Our starting design is a nanobody of 125 residues, and its target is a group 1 truncated hemoglobin from Pseudomonadota, or possibly one domain of that protein. All the structures here are predicted, and every effect comes from comparing computed interfaces rather than from measurement.

Here is the target: MTTLFEKIGGQASVNAAIDPFYRRVLGDPYVSRFFEGVDMVKQAEKQRTFLTMAFGGPHNYSGLDMRKGHKHLVHEMGLNGTHFDHILAHLRSTLAGLGVGEALIAEVVAVAESTRADVLDL

And here is the starting binder: DVQLVESGGGLVQPGGSLRLSCAASGRPVSIIDTGWFRQAPGKEREFVVAIDFLRKTLDAVSLEGRFTISRDNAKNTVYLQINSLRPEDTAVYYCASGLARSFDDLNRPGAYTYWGQGTLVTVSS

Folding the sequences together gives this model.
Amino acid sequence: MTTLFEKIGGQASVNAAIDPFYRRVLGDPYVSRFFEGVDMVKQAEKQRTFLTMAFGGPHNYSGLDMRKGHKHLVHEMGLNGTHFDHILAHLRSTLAGLGVGEALIAEVVAVAESTRADVLDL
Amino acid sequence: DVQLVESGGGLVQPGGSLRLSCAASGRPVSIIDTGWFRQAPGKEREFVVAIDFLRKTLDAVSLEGRFTISRDNAKNTVYLQINSLRPEDTAVYYCASGLARSFDDLNRPGAYTYWGQGTLVTVSS
Repeated sequence: MTTLFEKIGGQASVNAAIDPFYRRVLGDPYVSRFFEGVDMVKQAEKQRTFLTMAFGGPHNYSGLDMRKGHKHLVHEMGLNGTHFDHILAHLRSTLAGLGVGEALIAEVVAVAESTRADVLDL
Repeated sequence: DVQLVESGGGLVQPGGSLRLSCAASGRPVSIIDTGWFRQAPGKEREFVVAIDFLRKTLDAVSLEGRFTISRDNAKNTVYLQINSLRPEDTAVYYCASGLARSFDDLNRPGAYTYWGQGTLVTVSS
């Protein structure tokens, strides 16, 4: 009856994952172009909020806000399912690098996967 | 590919100041890490200071805060301000760019993929 968030180490684990996760994302030429026009300083809290949600933590997830925030990426820049898969792979690799067990990684990735339709405006 | 060109090196007096520039092309400095390293004659390359894509900075503790990094996204350029110059600061200064695996790795040369040719700073004795 221990939550995913508690099992994975709570906010401390989220904070530890933020930096390596987004470094993997920005280092991937296939997806990094979607960030070239983004003010990463202004987006830092959104990045932390997303990972907190994926780790099963407290959040105000809004499918409409997620869809609204990605609509231009989908329709103007060509964001698609393959790019989303790259992001999930980076999340998996980040958690593996932090020593998170495979079962917990699968749970986090499943939560992140649940946002696919909203991110891709499906 | 990223290209980096350092400039601003030269001969300075002890106690003086100097501003080095690292002009980048190929990728915006706003989504990469940029670091400054230096190499004095006969010594290993030494970490000076770095700035990440979130403008967080990592400083070499031994340099006592005399080195300040800043970034101008519009010019795609990173700067190194060197204050209170000492003879031991004499070195070739290199800028480097890439994306380290973590913020705490920014002090490692292996974290960086692209390197400039360097600019010589000479502090007279």

We number each chain sequentially, without an antibody numbering scheme. The binder sits against a largely helical patch of the target, using all three CDR loops.

In CDR1, R27 hydrogen bonds to the backbone of target L26, P28 rests against target E36, and I31 nestles among target L26, F35, E36 and M40. Binder D33 forms a salt bridge with target R23.

In CDR2, D52 also pairs with target R23, while lying near target D19. Binder F53 sits against target Y22, R23, L26 and M40. Its neighbour L54 meets target M40 and A44, and R55 leans on target V41.

In CDR3, L99 covers target L26, while A100 and F103 make backbone hydrogen bonds with target R23 and D19, respectively. Each round mutates the best design so far, which we call the template.

## Round 1: positions 52 and 103

When D52->R + F103->L is introduced into the template, predicted binding is greatly weakened. The variant has no reliable pose, so we can only reason from the old contacts. Arginine replaces a partner of target R23 with a longer side chain that could repel it. Leucine takes away the ring at 103, beside target D19. We cannot apportion the loss between them, and the template stays.

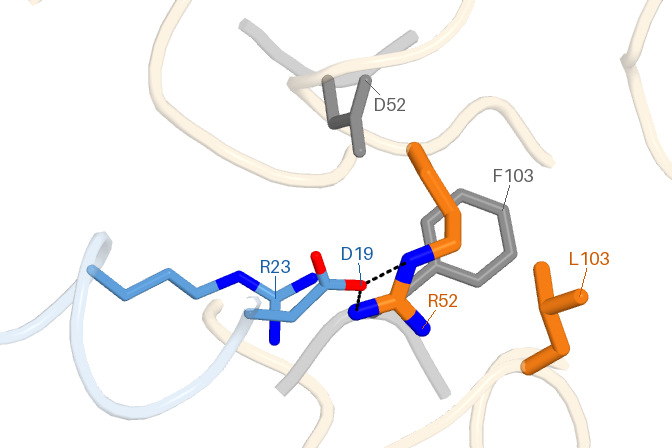
D52->R + F103->L near target D19 and R23, with old side chains in gray, new ones in orange and target residues in blue. Throughout, dashed lines are the polar contacts of just the one model drawn; only those that persist from model to model count as bonds in the text.

## Round 2: positions 99 and 103

Under L99->E + F103->P, predicted affinity falls sharply. Again the binder cannot be placed with confidence. Glutamate puts a charge where leucine covered the hydrophobic L26 of the target. Proline has no amide hydrogen and restricts the backbone, which might disturb CDR3 where it bonds to target D19. Either could be responsible, and we keep neither.

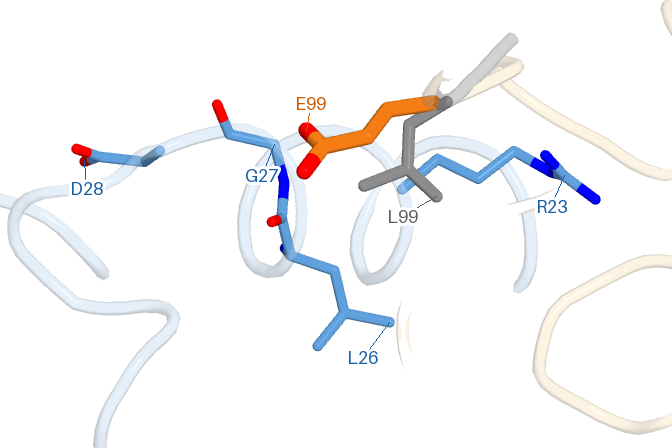
L99->E, with the variant laid onto the template's pose, beside target R23, L26, G27 and D28.

## Round 3: position 107

Once N107->D is introduced, the modelled interaction persists essentially unaltered. Neither the asparagine nor the aspartate makes lasting contact with the target, so the added charge presumably has little to act on. With no gain, the template stays as it is.

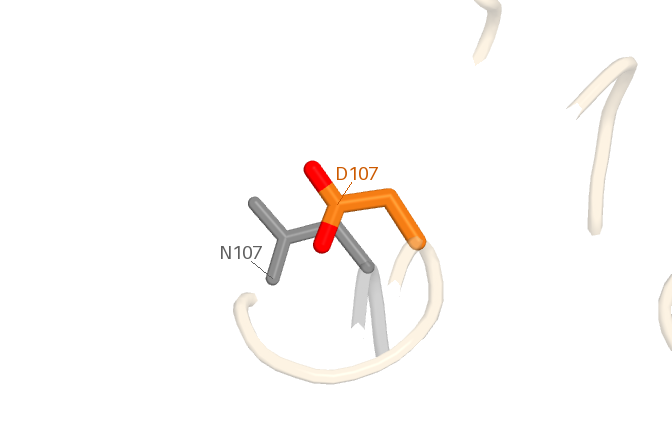
N107->D, with no target residue close enough to be drawn.

## Round 4: positions 31 and 99

Now consider I31->F + L99->N: predicted binding goes down steeply. No dependable pose emerges. Both original side chains lie against target L26, and I31 also reaches F35, E36 and M40. A phenyl ring may be too large for that space, while asparagine offers a polar amide in place of leucine's hydrocarbon. We set the pair aside without knowing which matters more.

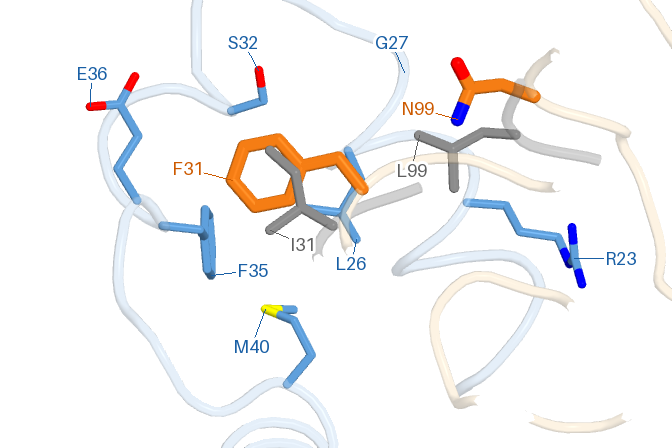
I31->F + L99->N, with target R23, L26, G27, S32, F35, E36 and M40.

## Round 5: positions 101 and 103

In the R101->A + F103->W variant, the computed interaction is about the same. Binder position 101 only grazes target R23, before and after. Tryptophan at 103 brushes target D19 and R23, and the backbone hydrogen bond to D19 is gone. That bond therefore looks dispensable, at least in this combination. The template is unchanged.

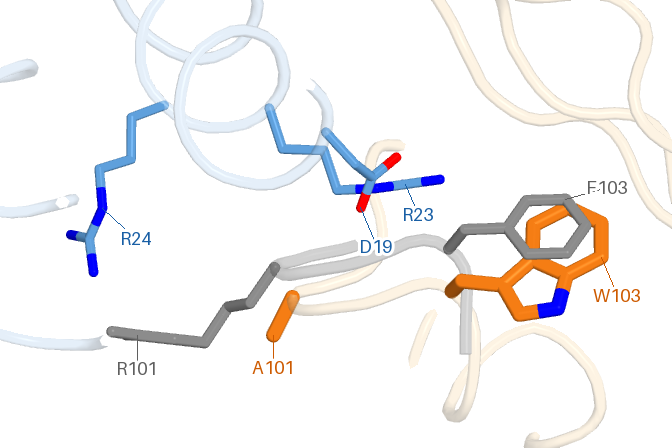
F103->W + R101->A near target D19, R23 and R24.

## Round 6: position 101

When R101->E is introduced, predicted binding is left essentially unchanged. You might expect a glutamate to pair with target R23, but it only skims that residue, along with D19 and P20. Elsewhere, binder I31 loses its contact with target E36. Since position 101 tolerates either charge, it seems to be peripheral, and we leave the arginine in place.

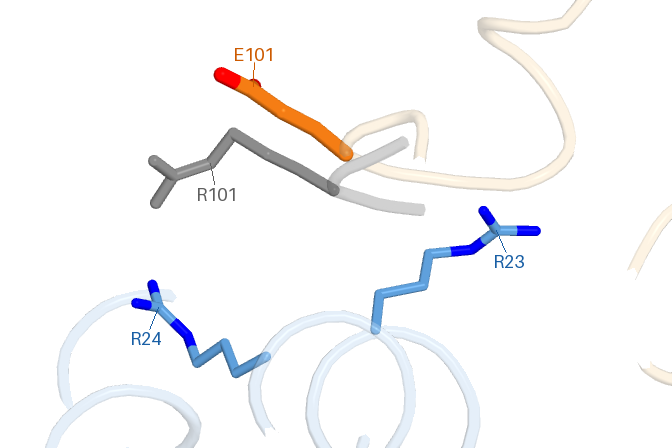
R101->E beside target R23 and R24.

## Round 7: positions 30 and 32

Under S30->G + I32->R, predicted affinity goes up. The contacts do not explain why. Glycine at 30 just brushes target M40, as serine did, and neither residue at 32 has a consistent contact with the target. The pair may help CDR1 take a suitable shape, but that is a guess, and we cannot credit either mutation alone. Both go into the template.

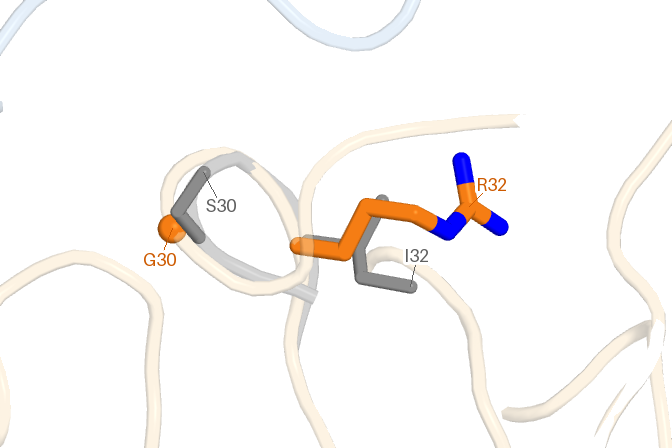
S30->G + I32->R, with no target residue near enough to appear.

## Round 8: positions 53 and 54

Once F53->H + L54->T is introduced, the modelled interaction weakens severely. The prediction no longer settles on a pose. In the template, F53 lies against target Y22, R23, L26 and M40, and L54 joins it on M40. Histidine and threonine are each smaller and more polar than what they replace, so together they probably remove much of the hydrophobic centre of the interface. We keep the template.

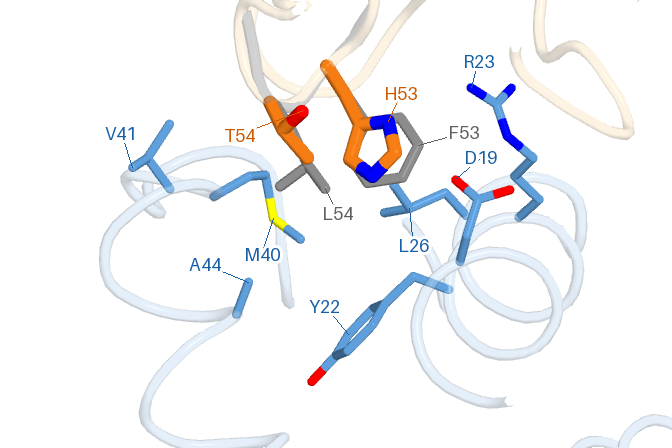
F53->H + L54->T, overlaid on the template's pose, with target D19, Y22, R23, L26, M40, V41 and A44.

## Round 9: positions 30 and 100

Next comes G30->F + A100->W: predicted binding drops a long way. This variant also lacks a trustworthy pose. Two very small residues become large aromatics, one at the edge of target M40 and the other where the binder's backbone bonds to target R23. Crowding at either site is plausible, and neither mutation is carried forward.

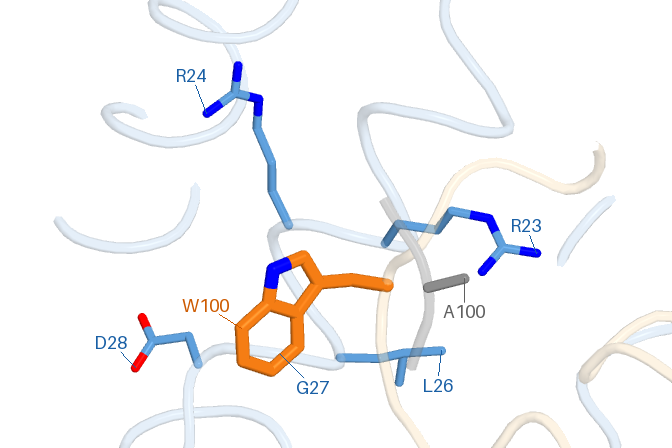
A100->W, with the variant placed on the template's pose, near target R23, R24, L26, G27 and D28.

## Round 10: position 52

In the D52->S variant, the computed interaction is greatly strengthened. Think about what the aspartate is doing in the template. It forms a salt bridge with target R23, but it also holds a negative charge close to target D19. Serine gives up the bridge, making only glancing contact with R23, and removes the repulsion.

Binder L54 now settles against target D19, while I31 loses its contact with target F35. A reasonable inference is that the repulsion cost more than the bridge was worth, especially as binder D33 still pairs with R23. S52 joins G30 and R32 in the template.

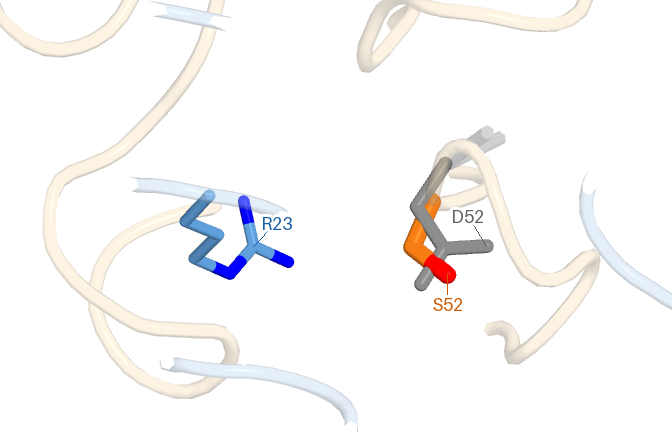
D52->S beside target R23.

## Round 11: position 54

When L54->D is introduced, predicted binding is greatly weakened. Leucine lies against target D19 and M40. Aspartate still reaches M40, but it brings its carboxylate close to that of D19. This looks like the repulsion we have just removed at 52, returning from another position and with less hydrophobic surface to compensate. Leucine stays.

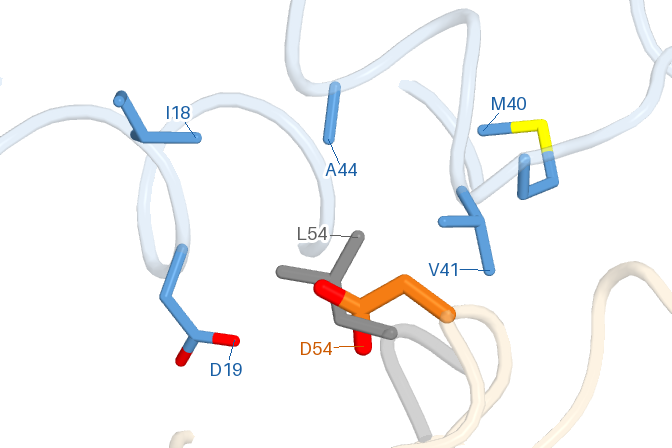
L54->D among target I18, D19, M40, V41 and A44.

## Round 12: positions 30 and 31

Under G30->S + I31->T, predicted affinity goes down. The restored serine only grazes target V38 and M40. Threonine keeps isoleucine's contacts with target L26 and M40 but misses E36. A smaller, more polar residue may fill this site less well, although losing E36 did no evident harm in round 6. Losing the glycine could also contribute, so the cause stays open, and we keep the template.

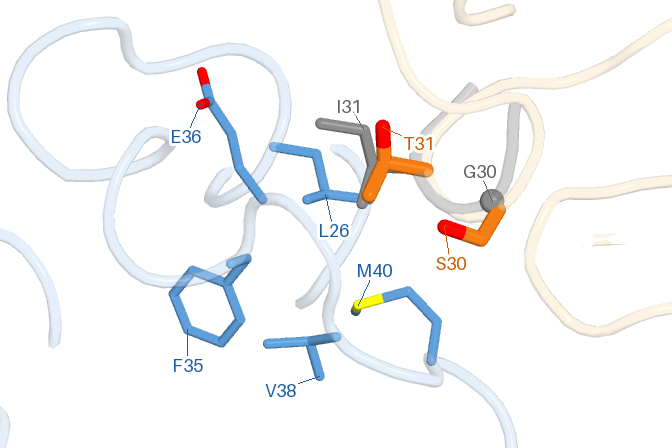
I31->T + G30->S, with target L26, F35, E36, V38 and M40.

## Round 13: positions 53 and 99

Once F53->Y + L99->Y is introduced, the modelled interaction weakens sharply. Yet new hydrogen bonds appear. Y53 keeps phenylalanine's contacts and bonds to target D19, and binder R27 bonds to target S32.

Against that, Y99 lies on target L26 and G27, where leucine lay on R23 and L26. Binder I31 loses target L26, and binder L54 loses target D19. The larger side chains may be disturbing their neighbours' fit, at a cost the hydrogen bonds do not repay. Neither tyrosine is kept.

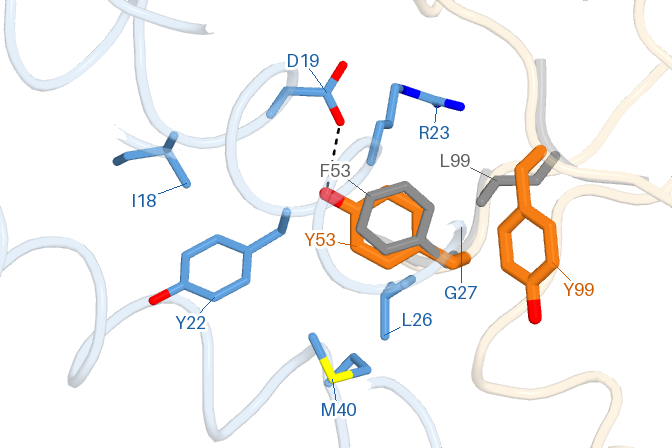
F53->Y + L99->Y, with target I18, D19, Y22, R23, L26, G27 and M40.

## Round 14: position 100

Now take A100->R: predicted binding goes far down. The pose shifts, the backbone hydrogen bond to target R23 disappears, and the new arginine finds no stable contact. Binder L99 loses its hold on R23 as well. So side chains can matter even where the contact is through the backbone. Bulk and positive charge both seem ill suited to a place beside R23, and alanine stays.

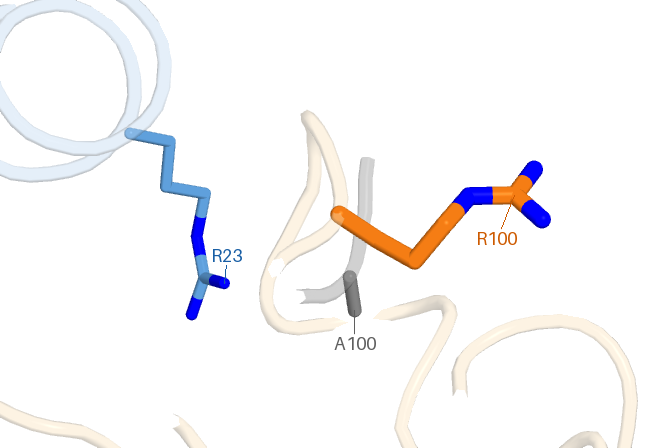
A100->R near target R23.

## Round 15: positions 28 and 100

In the P28->G + A100->P variant, the computed interaction is weakened. Proline at 100 retains the backbone hydrogen bond to target R23. Glycine at 28 trades the old ring's contact with target E36 for a backbone hydrogen bond, and binder I31 also comes away from E36. A looser CDR1 could explain the loss, but so could a more constrained CDR3. The template stands.

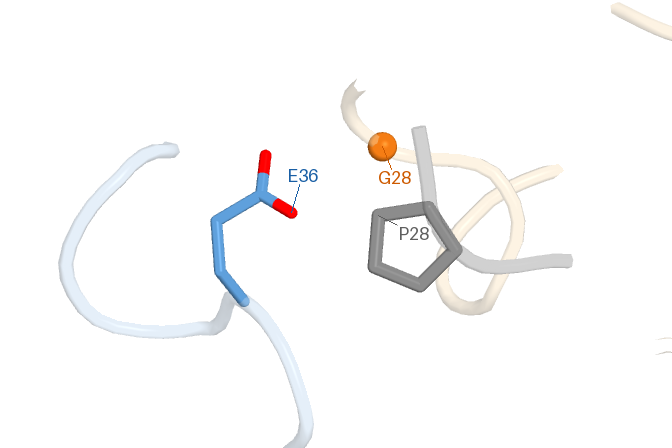
P28->G beside target E36.

## Round 16: position 52

When S52->R is introduced, predicted binding is severely weakened. Serine makes only light contact with target R23, and with arginine there is no credible pose at all. Arginine might in principle pair with target D19, but its length and its like charge with R23 probably prevail. It may have been enough on its own to cause the loss in round 1. We keep serine.

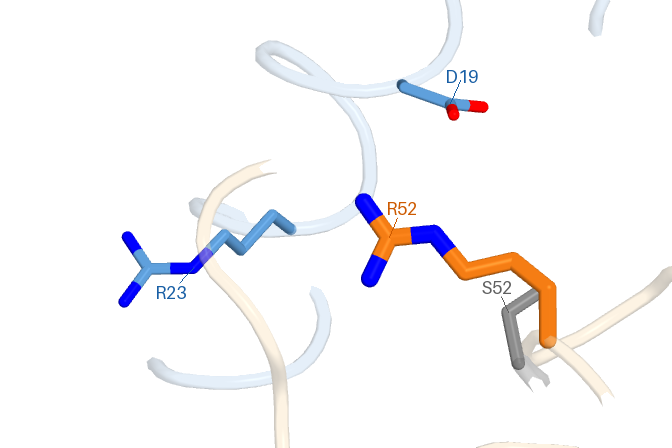
S52->R near target D19 and R23.

## Round 17: position 99

Under L99->Q, predicted affinity goes down. Leucine lies against both R23 and L26 of the target, whereas glutamine keeps only L26. A branched hydrocarbon probably suits L26 and the aliphatic stem of R23 better than a polar amide does. That reading also fits the paired variants with glutamate, asparagine or tyrosine here. Leucine remains.

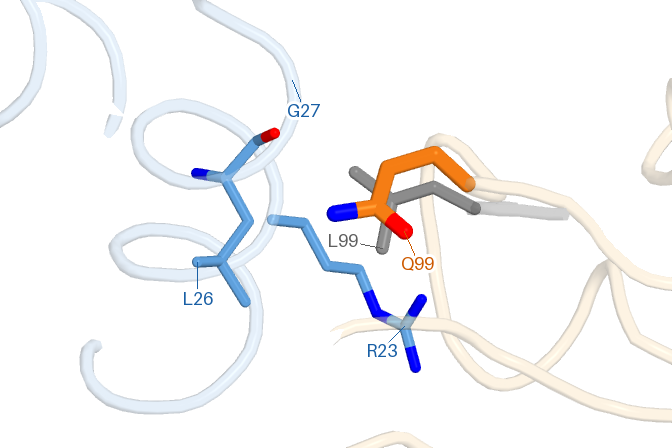
L99->Q with target R23, L26 and G27.

## What this target wants

The best design carries S30->G + I32->R + D52->S. It has a confidently modelled interface and is predicted to bind far better than the starting design.

Here is its sequence: DVQLVESGGGLVQPGGSLRLSCAASGRPVGIRDTGWFRQAPGKEREFVVAISFLRKTLDAVSLEGRFTISRDNAKNTVYLQINSLRPEDTAVYYCASGLARSFDDLNRPGAYTYWGQGTLVTVSS

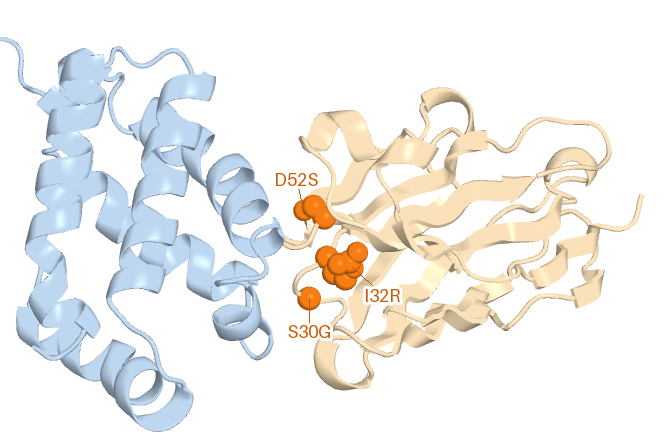
The whole final complex, with the target in pale blue, the binder in pale orange and the side chains that differ from the start as orange spheres.

The predictions favor hydrophobic side chains of the existing sizes over target Y22, L26 and M40: I31, F53, L54 and L99 on the binder. Only 54 and 99 are mutated alone, so the case for 31 and 53 is less direct. Around that centre, binder P28 meets target E36 and R55 meets target V41. Target R23 is held by a salt bridge from D33 and a backbone hydrogen bond from the small A100.

At binder position 52, the predictions favor a small, neutral residue, even at the price of a salt bridge. They also favor G30 with R32, for reasons the contacts do not reveal, while positions 101 and 107 appear tolerant. They disfavor acids at 52 or 54, next to target D19, and arginine at 52 or 100, next to target R23. They also weigh against trading a snug hydrophobic fit for polar or bulkier side chains, even when a hydrogen bond comes with the trade.